User: The target is a phosphoesterase from Bacillota.

Target sequence: MKYLLISDTHGQLEKTRNLILQYPLMDGYFHMGDVGFALSYLEQFHIVRGNHDRHTSLPMELRFTLGERKVLCMHGNRFDEETVQEVLHMQHLSGEEMMEECMRRLYEKLSDYTKRQGCDTLFFGHTHEQCCVEYEGVTLINPGSLSFGMNGAGYAIVEIEGKHIHAEMKTLPNL

Starting binder: MKRNRKALILFFAEIFLDQLRKGNLGGEDEDIDEELREFMEDVEKKDDDEITDEDFERLERLMEKFLEFFRRRRRR

A model of the two together, with the target as the first chain:
Amino acid sequence: MKYLLISDTHGQLEKTRNLILQYPLMDGYFHMGDVGFALSYLEQFHIVRGNHDRHTSLPMELRFTLGERKVLCMHGNRFDEETVQEVLHMQHLSGEEMMEECMRRLYEKLSDYTKRQGCDTLFFGHTHEQCCVEYEGVTLINPGSLSFGMNGAGYAIVEIEGKHIHAEMKTLPNL
Amino acid sequence: MKRNRKALILFFAEIFLDQLRKGNLGGEDEDIDEELREFMEDVEKKDDDEITDEDFERLERLMEKFLEFFRRRRRR
């Protein structure tokens, strides 16, 4: 089973529509929030609410059983304030070191939260950083951002067969 | 692949701007909002290899102002 995973499109409608046209036969379509254009362009998508989608009726979280994987979907901004506060009270870190520590702690908290929700897989966005990593029994998958991200304009193709999961991280040309 | 320093800075500047705007506060938060936006604009004009330790230090100072602002608000 193959799934298209996108996030943080931030109003890039043309880029998003062109990408969708390249993948007409996916088994599912997911958008992890911060849309920036009319939701009618994403009719076939399961969408969670990002921090820039406050005026929508989108859910904050969704849960799916895909193959034998228990998948939580969320934007991923839930732990921002807590994480920043923890790291700002640490001494001996430069500004860059503080930001790297924030990222590490953010991913730890997201993994912990996913496990506590009874899930083994997280689809998320928010950080604009493409990743497919395992952390303490949870697979974290972020497609990046179709607008701008730490890895360029990114998306992911997720394959699930039973318990086996693989995410192919892809980028668009021109930044 | 390693993190892009420019993208890291911009991500955290955006987090702080979002948290500040959630507070919807007047006065000093308008000044911090403007400083964050100006910082983000300055960084956006740079290539990644033009990002320096001073850029990280500038954001750190803005983060400290942000934290101090929330401490004062919570004491009310």
């Amino acid at each position: 089973m193959k799934y298209l995973l996108i996030s943080d499109t931030h109003g890039q409608l043309e880029k998003t529509r062109n990408l969708i046209l390249q993948y007409p036969l996916m088994d599912g379509y997911f958008h992890m929030g911060d849309v920036g254009f009319a939701l009618s362009y994403l009719e076939q998508f399961h969408i969670v609410r990002g921090n820039h989608d406050r005026h929508t009726s989108l859910p904050m979280e969704l849960r799916f059983t895909l193959g034998e994987r228990k998948v939580l979907c969320m934007h991923g901004n839930r732990f921002d304030e807590e994480t920043v506060q923890e790291v700002l009270h640490m001494q001996h870190l430069s500004g860059e070191e503080m930001m790297e520590e924030c990222m590490r702690r953010l991913y730890e908290k997201l993994s912990d939260y996913t496990k506590r929700q009874g899930c083994d897989t997280l689809f998320f966005g928010h950080t604009h950083e493409q990743c497919c990593v395992e952390y303490e029994g949870v697979t974290l998958i972020n497609p990046g951002s179709l607008s701008f991200g730490m890895n360029g304009a990114g998306y992911a193709i997720v394959e699930i067969e039973g318990k086996h999961i693989h995410a192919e991280m892809k980028t668009l040309p021109n930044l | 692949m390693k993190r892009n320093r420019k993208a890291l800075i911009l991500f955290f500047a955006e987090i702080f701007l979002d948290q500040l705007r959630k507070g919807n506060l007047g006065g000093e938060d308008e000044d911090i909002d403007e400083e964050l936006r100006e910082f983000m604009e300055d960084v956006e004009k740079k290539d990644d290899d033009e990002i320096t330790d001073e850029d990280f230090e500038r954001l750190e100072r803005l983060m400290e102002k942000f934290l101090e602002f929330f401490r004062r608000r919570r004491r009310r």

Reply: None of these binders has been made or tested; structures and binding outcomes alike are predictions.

User: Does replacing E34R, E60K and L67F in the starting binder improve binding?

Reply: Yes, a large predicted improvement. On binder helix 3, E60 only rests against the target's G95, while K60 also reaches M98 and hydrogen-bonds to the L93 backbone. The larger F67 extends leucine's contact with target L88 to V84 and Q85. Position 34, on helix 2, stays off the interface. The hydrogen bond and wider nonpolar coverage plausibly help, though no replacement is isolated. This design becomes the template, the best so far.

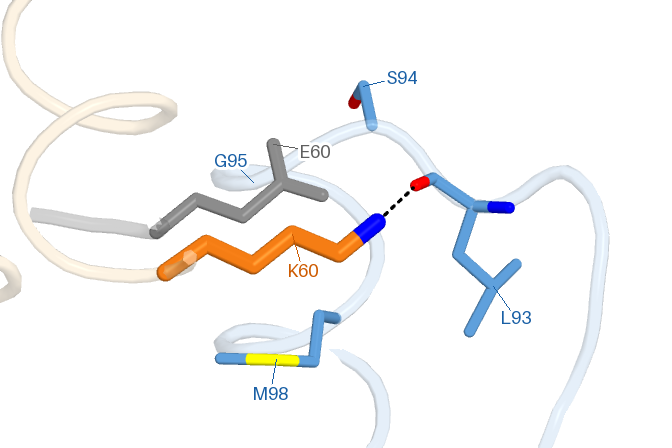
E60K beside target L93, S94, G95 and M98, with the old side chain gray, the new one orange and target residues blue. In every panel, a dashed line is a polar contact in that particular model; the text counts only contacts that most of the models share.

User: Are L8V, F12E and K60V together harmful or helpful?

Reply: Very harmful, the prediction says. On binder helix 1, L8 covers target M99, E100 and M103, but the shorter valine reaches only M99. E12 loses phenylalanine's contact with M103 and puts a charge against nonpolar side chains. V60 cannot hydrogen-bond to target L93. Any of these could contribute, and the template stays.

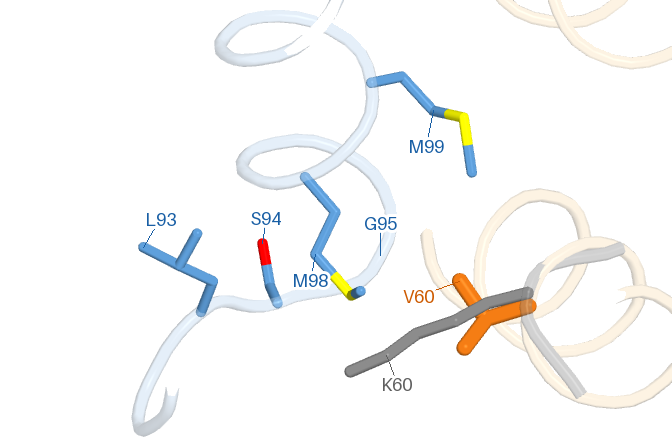
K60V with target L93, S94, G95, M98 and M99.

User: Claim: the L8K, F56M variant binds better than the template. Agree or disagree?

Reply: Disagree; it is predicted to bind far worse. The binder's K8 keeps only target M99, and its R3 loses salt bridges to target E100 and E129. M56, on helix 3, meets the same target residues as phenylalanine: G95, E96 and M99. That points toward position 8, although losing the aromatic ring may also matter.

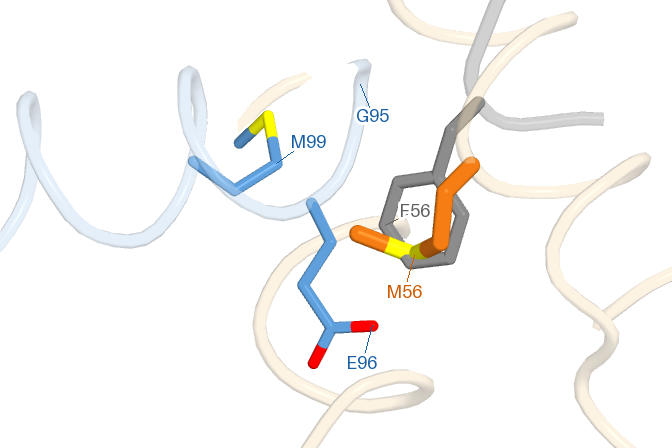
F56M with target G95, E96 and M99.

User: Do D18N and F70L give the target a stronger partner?

Reply: No, an equivalent one in the model. Neutral N18 on binder helix 1 gives up aspartate's salt bridge to target R54 and just grazes N51 and H52. On helix 3, L70 loses phenylalanine's faint contact with target E81 and Q85. Neither interaction seems essential, and the template stands.

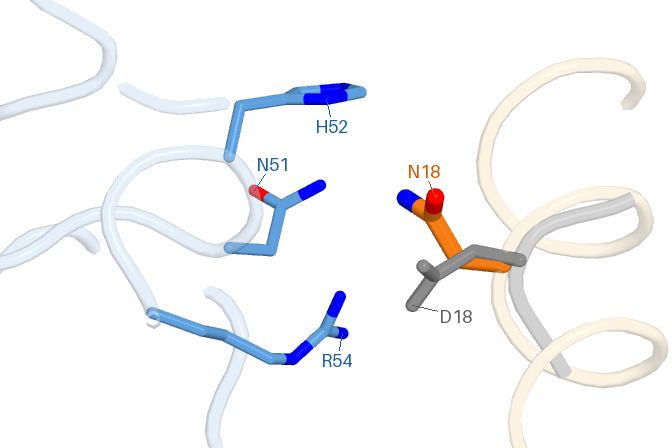
D18N with target N51, H52 and R54.

User: Does the M1F, I9L variant represent an improvement?

Reply: No; predicted binding is neither better nor worse. The binder's first residue makes no lasting contact in either form. L9 settles against target M99, which isoleucine hardly reaches, but binder L8, F12 and F56 already cover that methionine, so there may be little to gain. Neither replacement is kept.

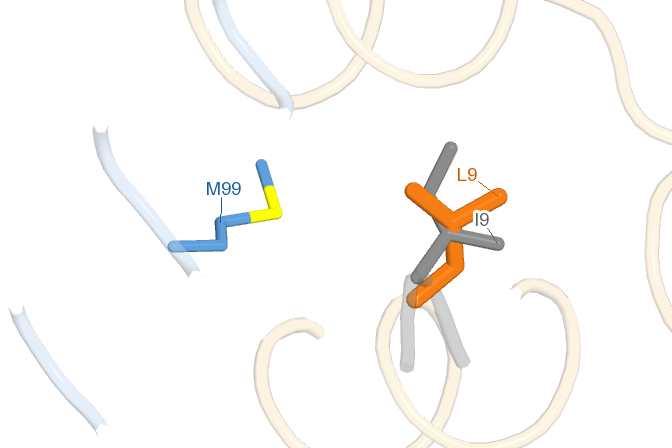
I9L beside target M99.

User: Is the combination R5M, E57V and K60E helpful or harmful?

Reply: Harmful, by a wide predicted margin. M5 on binder helix 1 cannot form arginine's salt bridge to target E96. On helix 3, V57 loses glutamate's contact with target S94 and its hydrogen bond to the G95 backbone. E60 drops the bond to target L93, whose backbone carbonyl would need a donor like lysine. These polar losses probably add up.

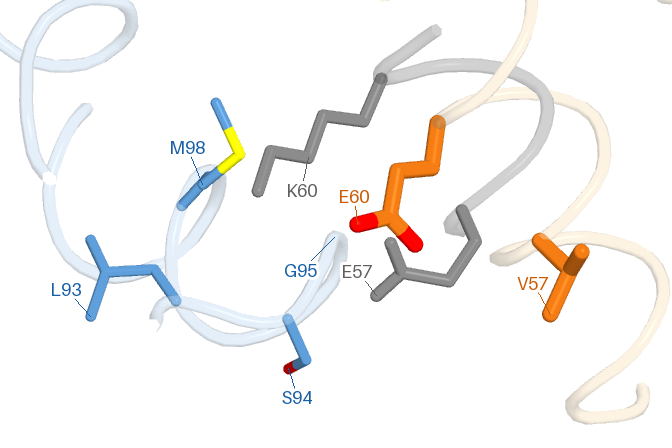
K60E and E57V with target L93, S94, G95 and M98.

User: Claim: Q19L with F70K makes a better binder. Do you agree?

Reply: Agree, it is predicted to bind better. Both binder positions face target E81. L19, on helix 1, lies against it much as glutamine does, while K70 turns a glancing aromatic contact into a salt bridge. The charge pairing is the likelier explanation, though the two are not separated. Both replacements enter the template.

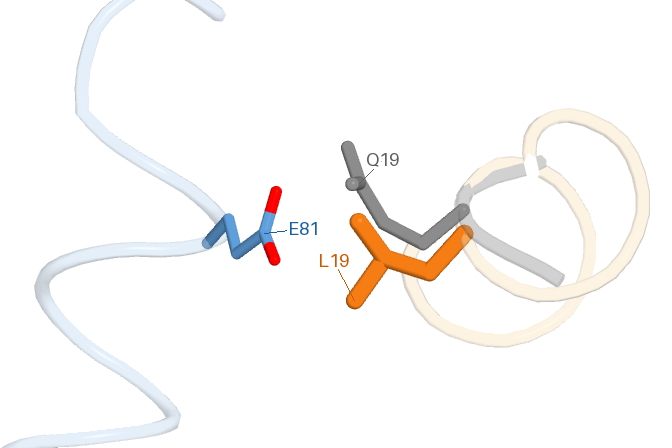
Q19L beside target E81.

User: Can you check whether R3K, L19Y and K60F make a stronger partner?

Reply: A far weaker one, by prediction. The binder cannot be placed reliably on the target, so there are no new contacts to read. In the template, R3 pairs with target E100 and E129, L19 rests on E81, and K60 bonds to the L93 backbone. Phenylalanine cannot make that bond, but the blame cannot be assigned.

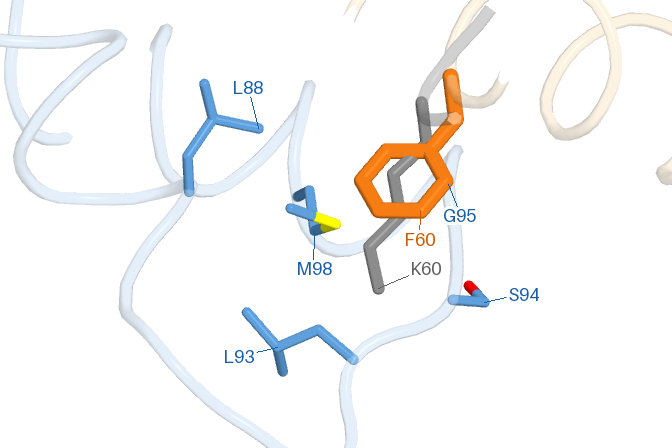
K60F with target L88, L93, S94, G95 and M98.

User: Is binding improved by K22Q and M63L?

Reply: No, the computed binding is about the same. Q22 removes a positive charge on binder helix 1 near the target's positive R54. L63, on helix 3, keeps methionine's contact with target L88 and adds V84. The repulsion may be weak, and either nonpolar residue seems to suit position 63. The template is unchanged.

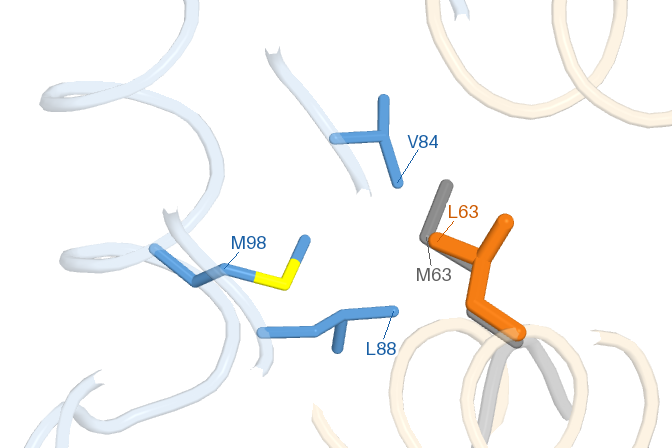
M63L with target V84, L88 and M98.

User: Do N4Y and F12K harm or help?

Reply: They do substantial harm in the prediction. Y4, in the binder's opening loop, rests on target M150, which asparagine only brushes. F12 spans target V84, M99, C102 and M103, whereas K12 keeps just M99 and C102. As with F12E, a charge appears ill suited to this greasy patch.

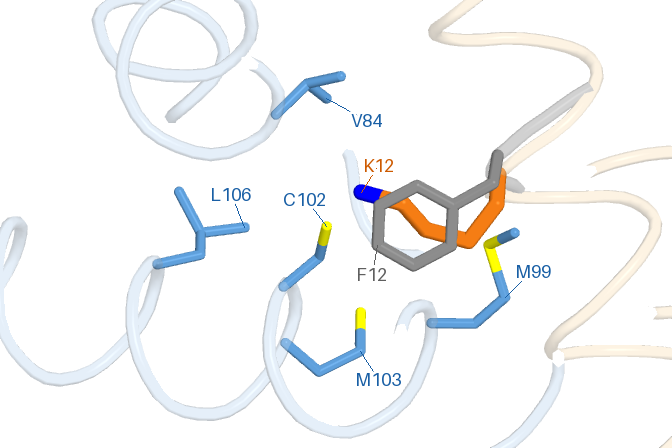
F12K with target V84, M99, C102, M103 and L106.

User: Claim: R5E with E57T beats the template. Agree or disagree?

Reply: Disagree; the model has it binding worse. The binder's E5 replaces a salt bridge to target E96 with two negative charges side by side. T57, like V57 earlier, loses hold of target S94 and G95, perhaps because it is too short. Either loss could explain the drop.

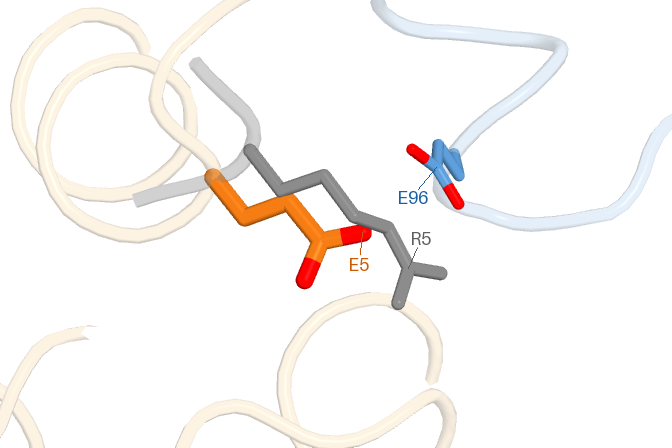
R5E beside target E96.

User: Would I9L, L19K and R58E give the target a stronger partner?

Reply: No, a comparable one is expected. The binder's L9 again meets target M99, and position 58 on helix 3 stays clear of the target. K19 only skims target E81 and forms no salt bridge, so opposite charges alone guarantee little. Position 19 apparently does not require leucine, but the template keeps it.

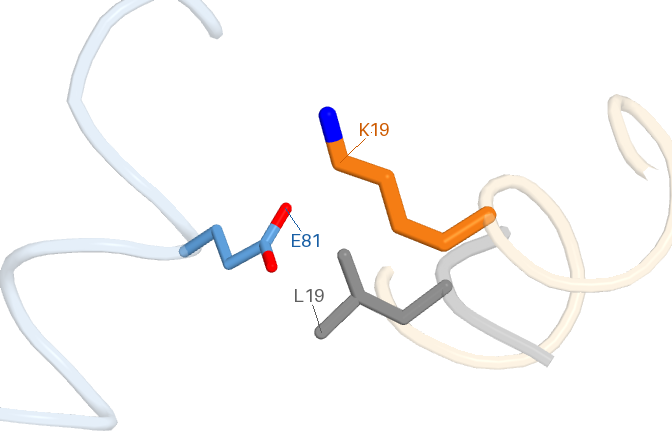
L19K beside target E81.

User: Is the I9L, K22Q variant an improvement?

Reply: No, it is neither better nor worse in the prediction. The binder's L9 firms up contact with target M99, and Q22 removes the like charge near target R54. Both look sensible, yet both have appeared in other neutral steps, suggesting these positions matter little.

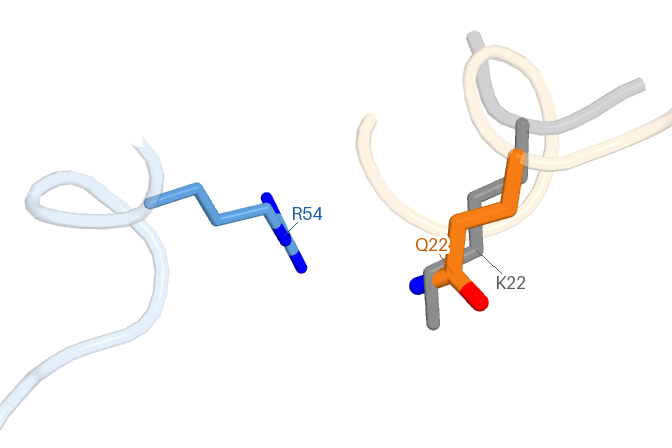
K22Q beside target R54.

User: Are R5E, A7R and I9W harmful or helpful?

Reply: Strongly harmful, as modelled. On binder helix 1, E5 again faces the negative charge of target E96. R7 trades alanine's contact with target M150 for F148, and bulky W9 leans on M99. Binder L8 also loses target E100, and F56 loses E96. The larger side chains may disturb the fit on top of the charge clash.

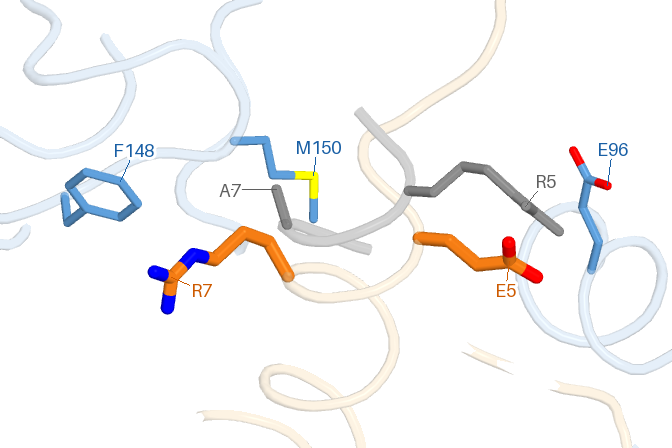
A7R and R5E with target E96, F148 and M150.

User: Claim: A7L, L8A and F12Y improve on the template. Agree?

Reply: Disagree; predicted binding is much worse. The binder's L7 adds target F148 and G149 to M150, and Y12 loses V84 but hydrogen-bonds to the M103 backbone. A8, however, loses all of leucine's contacts, and binder R3 loses its bridge to target E100. Every variant replacing L8 fares badly, which implicates that position, though it is never changed alone.

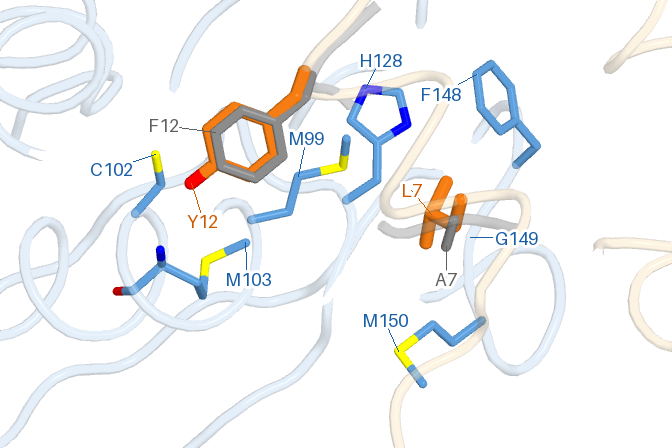
F12Y and A7L with target M99, C102, M103, H128, F148, G149 and M150.

User: Can you check whether K22Q and V43I yield a stronger partner?

Reply: No, an equivalent one is predicted. The binder's Q22 only brushes target R54, and removing lysine's charge again brings no evident benefit. Position 43, on helix 2, is off the interface as valine or isoleucine. The template stays.

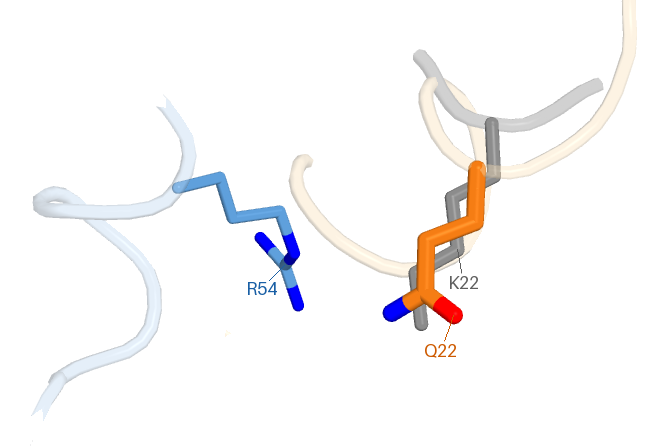
K22Q next to target R54.

User: Which design is best overall?

Reply: The template carrying Q19L, E34R, E60K, L67F and F70K. It is predicted to bind far better than the start, with a confidently modelled interface.

Its sequence: MKRNRKALILFFAEIFLDLLRKGNLGGEDEDIDRELREFMEDVEKKDDDEITDEDFERLKRLMEKFFEFKRRRRRR

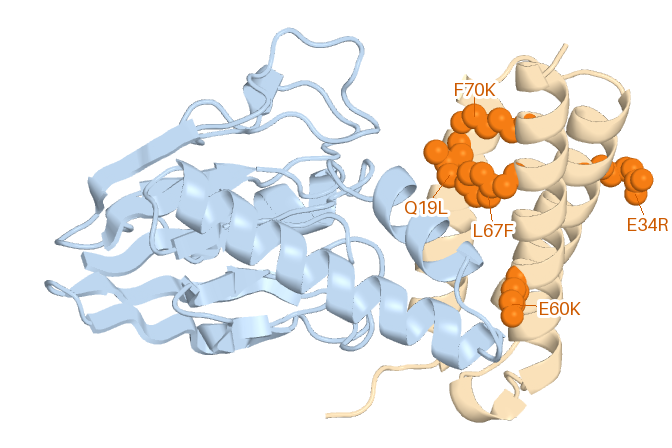
The final complex, with the target pale blue, the binder pale orange and side chains that differ from the start as orange spheres.

User: What does this target want from a binder?

Reply: The predictions favor a nonpolar core from binder helices 1 and 3, with polar contacts around it. Most replacements come in groups, so individual roles are inferred.

In the core, binder L8, F12, F56 and L59 surround target M99, while F11 covers M103, L106, H126 and T127. Binder F67 and methionine or leucine at 63 cover the region around target L88. At the edges, the target's glutamates favor positive partners: R3 for E100 and E129, R5 for E96, and K70 for E81. Binder E57 and K60 supply long side chains that hydrogen-bond to the target backbone at G95 and L93.

The predictions argue against shrinking position 8, putting charge at 8 or 12, placing an acid at 5, shortening 57 or losing the donor at 60. Variants with a bulkier position 7 also fare poorly, while the changes tried at 18 and 22, near target R54, make little difference.